Our target is FliW, a flagellar assembly factor from Eubacteriales. The site is a patch of loops, helices and strands where hydrophobic side chains lie among charged ones.

Here is the target sequence: MVIQTTRFGEIEVDEKKIIEFEKGIPGIEELKRFIFLTPKESYPIFFLQSIDEKDIALPVVNPYDFKADYNPKVKESVFKEIEIESDEDILVLNVAVVPKDLKKMTVNLAAPILINIKKFKAKQVILDDKQYSIREPMYNMLVSLIQQGGKDDAGAVTQEG

We start from this 88-residue minibinder: MSITAEDLFIVRFFLGYFLGLPRARRFLELLAEGSGGDEYEEEEFERALEKIEGKIDDPEKREDFREFREELMEEVRERRRRERRRRQ

Here is the predicted structure of the unmutated complex.
């Protein structure tokens, strides 16, 4: 299928890779269908683009690109809800806030998004234990990443360039 | 002092993230050509950014890039002034 998006223009979407948030995402619960986009131009920022709302593309990061010890304590019921059968099926993403003053960018480590990459079911989990910050500064970690040659994850789901 | 890898990252990221243009990849490639060779001098870097700015067709995006460029170059100049004072 083809959709219109504010950030990416017209993109072709593989319907088999549409990610479903059965209960939506906190704050925008009405939006349940997303596609995961990994444009090289904004690496290491990726996007969850809403299928149903062209103006909504959540900037997200893979936390393990810059915080290898990230270990969110997620309840087993969440894994059952999104039908996880193996740890290899789990993609973890965290929402970033990217202001024009880039040195002030942050990531919400307290509310990871878990995606089942086999079943394409997902949920954003709000962690109970306050171990992780909602507004973790991430600029210096990103600079460190690019100085190490940067991770280039070309596993884009769908993007027309 | 030369332009740093951080300065280059900031420019690349601004072009890709805020301007969101499919053609931003070409601008990023032009900018990256200098990072594998000789270091940019301050004036050379600013001229390269002004050249990129002139290729941005959307007036609003071009103005956003101009403001960003001016702020970045002021930070570069201030950083060099601080480094000179520390060495003295």
């Amino acid at each position: 299928m083809v959709i219109q998006t504010t950030r990416f223009g017209e993109i072709e979407v593989d319907e088999k890779k549409i990610i479903e948030f059965e209960k939506g995402i906190p704050g925008i619960e009405e939006l349940k269908r997303f596609i995961f986009l990994t444009p090289k131009e904004s690496y290491p920022i990726f996007f969850l683009q809403s299928i149903d709302e062209k103006d909504i593309a959540l900037p997200v990061v893979n936390p393990y690109d810059f915080k290898a010890d990230y270990n969110p304590k997620v309840k087993e019921s969440v894994f059952k809800e999104i039908e996880i059968e193996s740890d290899e099926d789990i993609l973890v993403l965290n929402v970033a806030v990217v202001p024009k003053d880039l040195k002030k960018m942050t990531v919400n480590l307290a509310a990871p998004i878990l995606i089942n990459i086999k079943k394409f079911k997902a949920k954003q989990v709000i962690l109970d234990d306050k171990q992780y910050s909602i507004r973790e500064p991430m600029y210096n970690m990103l600079v460190s990443l690019i100085q190490q040659g940067g991770k280039d994850d070309a596993g884009a789901v769908t993007q027309e360039g | 002092m030369s332009i740093t890898a951080e300065d280059l990252f900031i420019v690349r990221f601004f072009l890709g993230y805020f301007l969101g243009l499919p053609r931003a990849r070409r601008f990023l490639e032009l900018l990256a050509e200098g990072s594998g060779g000789d270091e940019y001098e301050e004036e050379e870097f600013e001229r390269a950014l002004e050249k990129i700015e002139g290729k941005i067709d959307d007036p609003e995006k071009r103005e956003d890039f101009r403001e960003f460029r001016e702020e970045l170059m002021e930070e570069v100049r201030e950083r060099r002034r601080r480094e000179r004072r520390r060495r003295q």

Every structure here is predicted, and every effect on binding is computed from those models rather than measured. We compare each mutant with the reference, the best design so far. At the outset, binder helix 1 lays F9, F13, Y17 and F18 against the target, while helices 2 and 4 supply salt bridges.

## Mutant 1

We begin with G to A at position 16 and A to T at position 24, a pair predicted to be beneficial. In helix 1, A16 only grazes the target, though alanine generally steadies a helix. In helix 2, T24 gains a contact with target E41. Either could contribute, and both enter the reference.

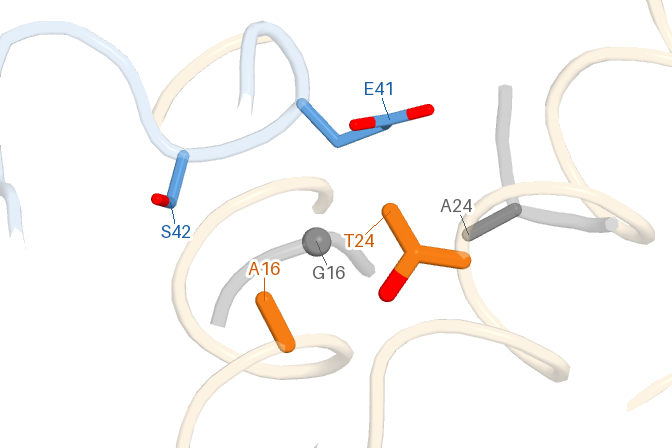
G to A at position 16 and A to T at position 24, with old side chains gray, new ones orange, and target E41 and S42 blue. Here and below, any dashes link polar atoms that lie close in one sampled model; some don't hold up in repeat predictions, and the text doesn't count them.

## Mutant 2

Next come F to Q at position 9, A to V at position 16 and L to R at position 28. They are predicted to be strongly deleterious. Q9 trades packing against target P44 for backbone hydrogen bonds, V16 reaches target F47, and R28 in helix 2 pairs with target E41. Binder E6, however, loses its hold on target Y139. The new contacts apparently cannot repay the losses.

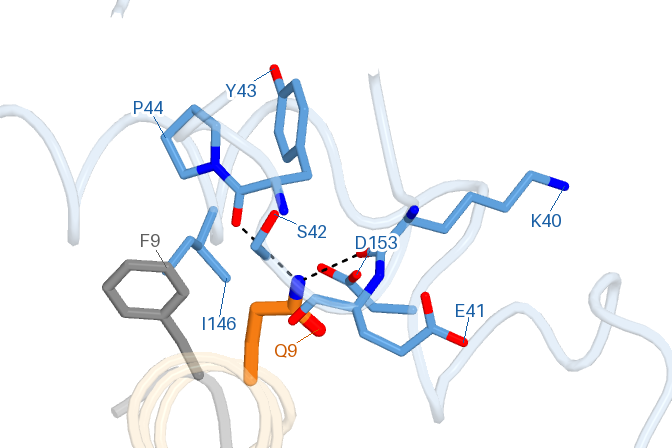
F to Q at position 9, near target K40, E41, Y43 and P44.

## Mutant 3

D to T at position 7 and F to Q at position 18 are together predicted to be deleterious. Position 7 has no lasting target contact either way. F18 rests on target V98 and L102, and glutamine gives that up, so lost hydrophobic packing is the likelier cause.

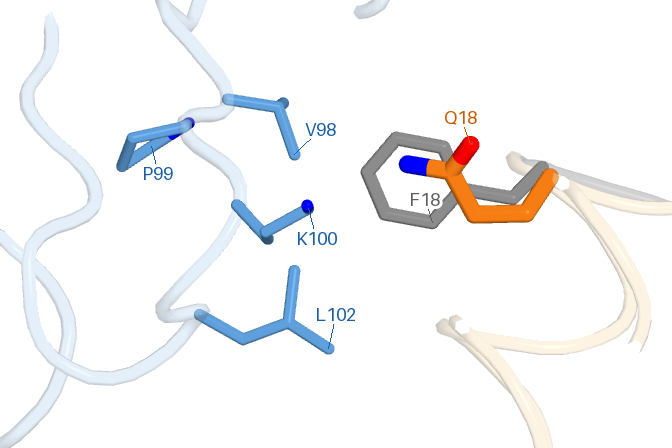
F to Q at position 18, beside target V98 and L102.

## Mutant 4

Now take I to E at position 10, F to L at position 13 and T back to A at position 24. This combination is predicted to be beneficial. Where isoleucine only packed, E10 forms a salt bridge with target K103 and a hydrogen bond with target Y139. The smaller L13 keeps target S42, I45 and L102 but releases V98 and M105, and A24 leaves target E41. Binder R12 also gains a hydrogen bond to the backbone of target K40. The polar gains may outweigh the lost packing, and we carry all three edits forward.

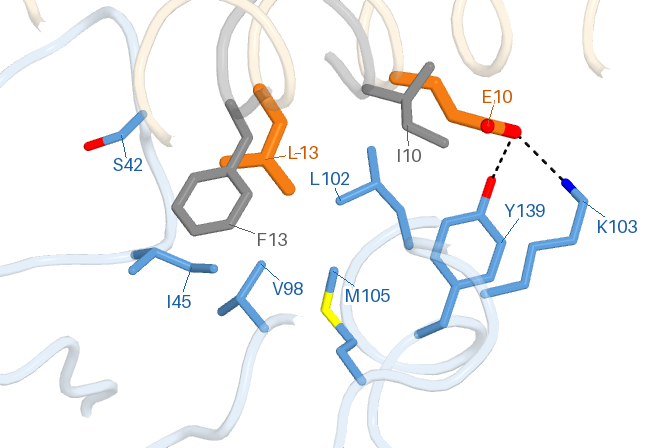
I to E at position 10 and F to L at position 13, among target I45, L102, K103 and Y139.

## Mutant 5

With R to Y at position 12, Y to F at position 17 and L to I at position 21, the effect is predicted to be strongly deleterious. The binder can no longer be placed reliably. In the reference, R12 hydrogen-bonds to the target backbone at K40, E41 and Y43, while Y17 and L21 both bond with target R7. Disturbing either anchor could be responsible.

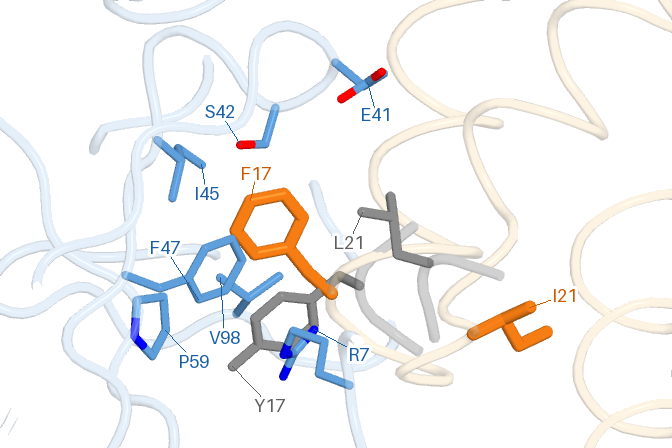
Y to F at position 17 and L to I at position 21, around target R7, F47 and P59.

## Mutant 6

Here we have P to I at position 22, R to A at position 25 and D to N at position 64, predicted to be severely deleterious. The pose becomes uncertain. The edits remove the proline lying against target F8 and the charges that pair helices 2 and 4 with target E41 and K100, which may help orient the binder.

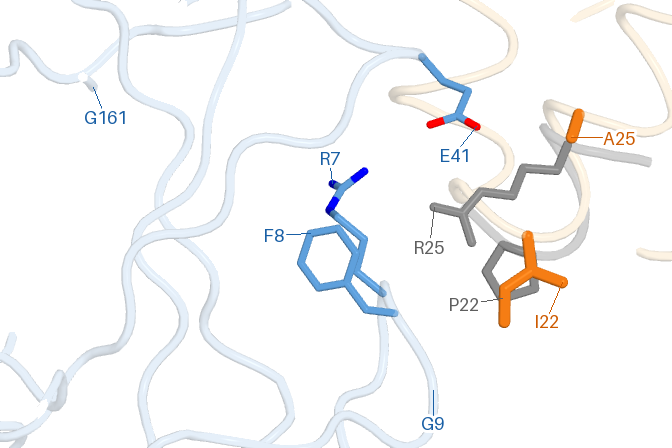
P to I at position 22 and R to A at position 25, near target F8 and E41.

## Mutant 7

F to W at position 14, Y to E at position 17 and D to W at position 64 are predicted to be strongly deleterious. Without a trustworthy pose, we reason from the reference. Y17 lies against target F47, P59 and V98, a hydrophobic surface that probably suits glutamate poorly. W64 cannot keep the salt bridge to target K100, and W14 adds bulk where contact was slight.

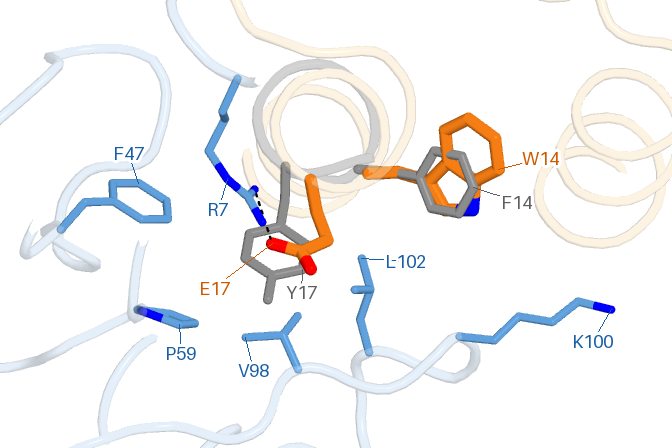
Y to E at position 17 and F to W at position 14, with target F47, P59, V98 and L102.

## Mutant 8

Consider E to F at position 6, E to I at position 10 and A to H at position 16. The set is predicted to be highly deleterious. F6 spreads across target Y139, L142, V143 and I146, and H16 reaches target P39 and F47. But the hydrogen bonds to target Y139 go, as do the salt bridge to target K103 and binder R12's bonds to target K40 and E41. Extra packing seems a poor substitute here.

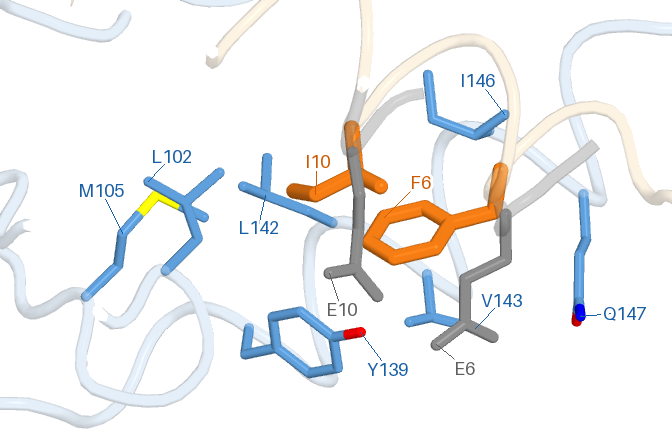
E to F at position 6 and E to I at position 10, facing target L102, Y139 and V143.

## Mutant 9

Pairing P to F at position 22 with E to K at position 75 is predicted to be strongly deleterious. F22 still meets target F8. In helix 4, though, K75 turns a salt bridge with target K103 into a meeting of positive charges, and binder E10 loses its bridge to that lysine too. Charge reversal is a plausible cause, though it is not isolated.

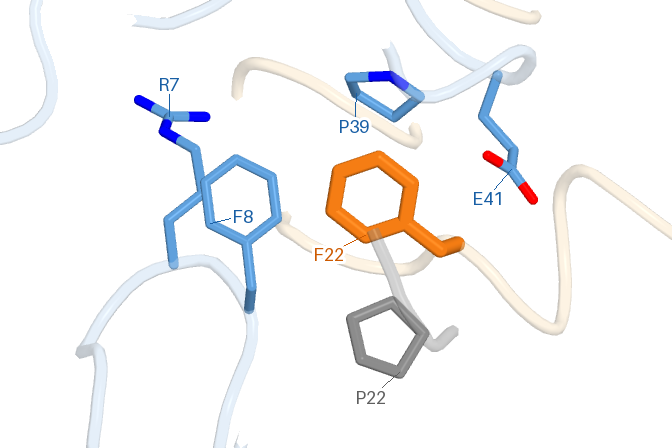
P to F at position 22 beside target F8, with the old binder laid onto the new pose.

## Mutant 10

We turn to E to D at position 6 and F to P at position 14, predicted to be severely deleterious. No dependable pose emerges. F14 only brushes the target, but proline there probably distorts helix 1. The shorter D6 may also fall short of the hydrogen bond to target Y139.

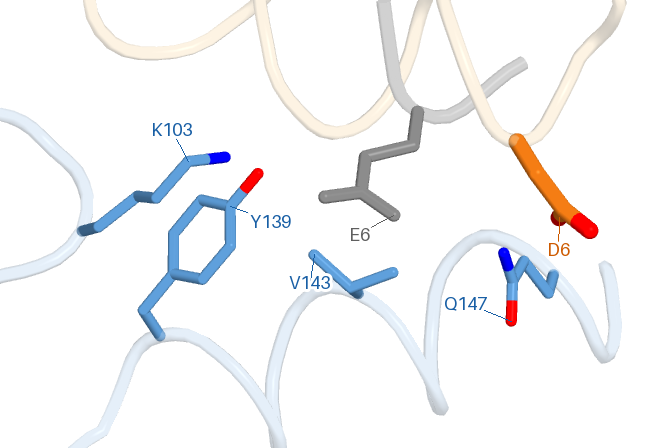
E to D at position 6 near target Y139 and V143, with the mutant laid onto the reference pose.

## Mutant 11

What about E to I at position 10 with F to D at position 18? It is predicted to be strongly deleterious. I10 packs against target L102, K103 and Y139 without glutamate's polar bonds, and D18 abandons target V98, P99 and K100. Since earlier references carried isoleucine, suspicion falls more on the lost ring, as in mutant 3.

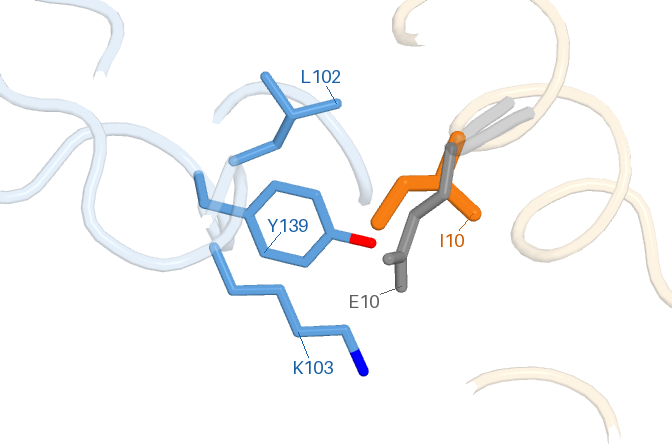
E to I at position 10, among target L102, K103 and Y139.

## Mutant 12

L to M at position 13, L to V at position 28 and F to L at position 68 are predicted to be highly deleterious. The binder's placement is unresolved. In the reference, L13 sits against target S42, I45 and L102, L28 meets target E41, and F68 in helix 4 skims target L102. These contacts do not explain why such conservative edits cost so much.

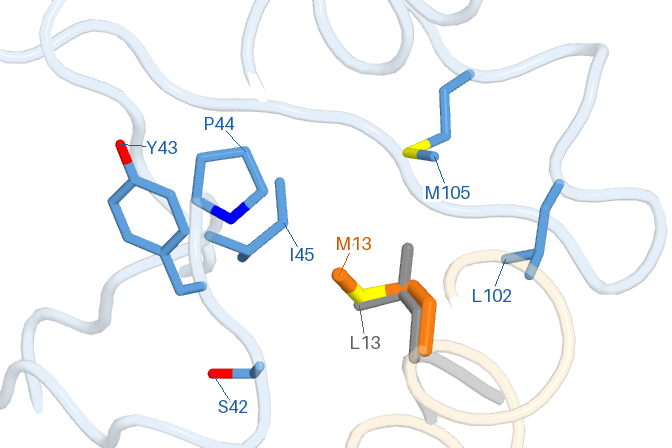
L to M at position 13, near target S42, I45 and L102.

## Mutant 13

For R to Q at position 12 with P to T at position 22, the result is predicted to be strongly deleterious. Q12 keeps the hydrogen bond to the backbone of target E41 but loses those to K40 and Y43, and T22 hardly reaches target F8. Arginine's long, branched tip may span backbone oxygens in a way glutamine cannot.

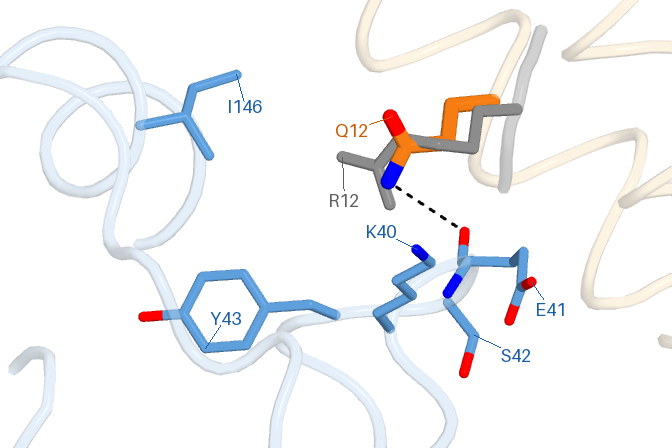
R to Q at position 12, beside target K40, E41 and Y43.

## Mutant 14

Now we combine L to A at position 13, F to L at position 18 and L to F at position 28. These are predicted to be severely deleterious, and the pose is unreliable. Shrinking two helix 1 side chains probably leaves gaps over target I45, V98 and L102, while F28 may crowd target E41.

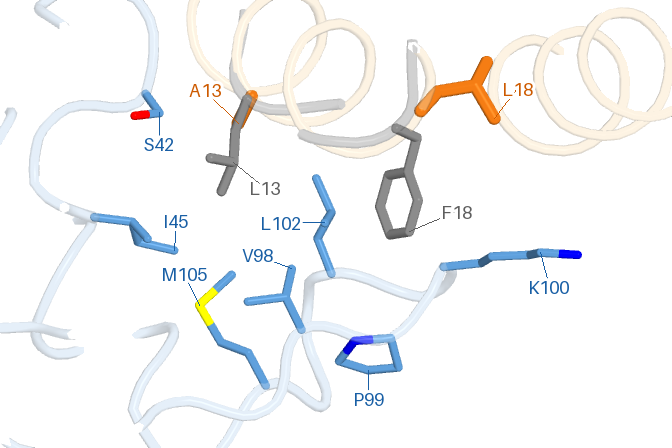
L to A at position 13 and F to L at position 18 near target I45 and V98, with the mutant laid onto the reference pose.

## Mutant 15

R to Q at position 12, this time with R to A at position 25, is predicted to be strongly deleterious. Q12 again bonds only to target E41, and A25 loses the salt bridge to that residue. The binder shifts, breaking the backbone bond between its L21 and target R7. The two arginines may jointly hold it in register.

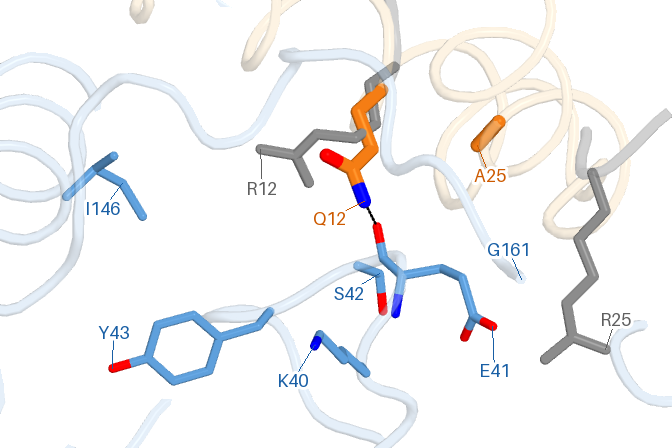
R to Q at position 12 and R to A at position 25, around target K40, E41 and Y43.

## Mutant 16

Take E to R at position 10, G to P at position 20 and M to R at position 73. Together they are predicted to be beneficial, and they join the reference. The contacts offer little explanation. R10 still packs against target Y139, but loses the hydrogen bond and puts a like charge beside target K103. P20 lightly touches target T6 and R7, and R73 in helix 4 makes no stable target contact. Proline might help by stiffening the loop between helices 1 and 2.

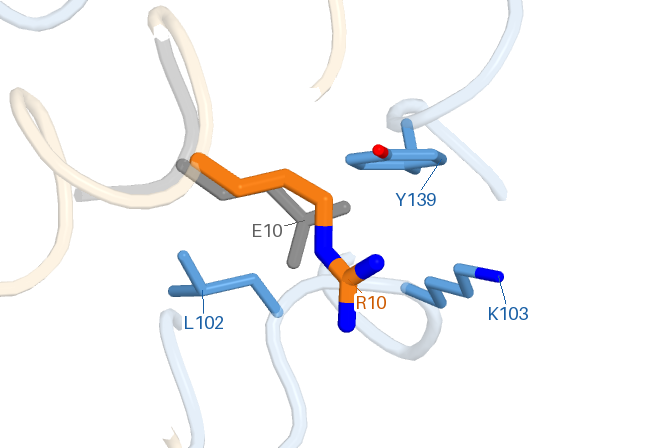
E to R at position 10, with target L102, K103 and Y139.

## What the predictions favor

Mutant 16 is our best design overall, predicted to bind far better than the start: MSITAEDLFRVRLFLAYFLPLPRARRFLELLAEGSGGDEYEEEEFERALEKIEGKIDDPEKREDFREFREELREEVRERRRRERRRRQ

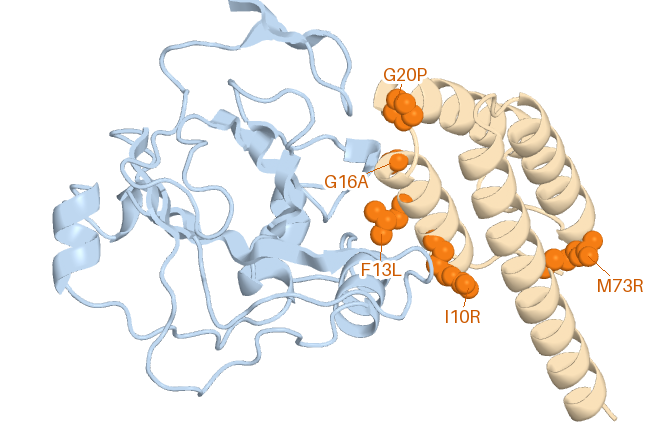
The final complex, with the target pale blue, the binder pale orange and side chains that differ from the start as orange spheres.

The binder retains five changes: R10, L13, A16, P20 and R73. The predictions favor a hydrophobic face on helix 1, with F9 against target P44 and I146, L13 against target L102, Y17 over target F47 and P59, and F18 on target V98. Small alanine suits position 16.

Around that face, they favor specific polar partners: binder E6 for target Y139, binder R12 for the backbone around target E41, and binder R25, D64 and E75 for target E41, K100 and K103 respectively. Binder L21 and P22 cover target F8, and position 10 accepts either charge.

Because the edits came in groups, these individual preferences remain inferences. They suggest avoiding polar replacements for the aromatic rings at 9, 17 and 18, proline in the middle of helix 1, and any edit that removes R12 or the charges at 25, 64 and 75.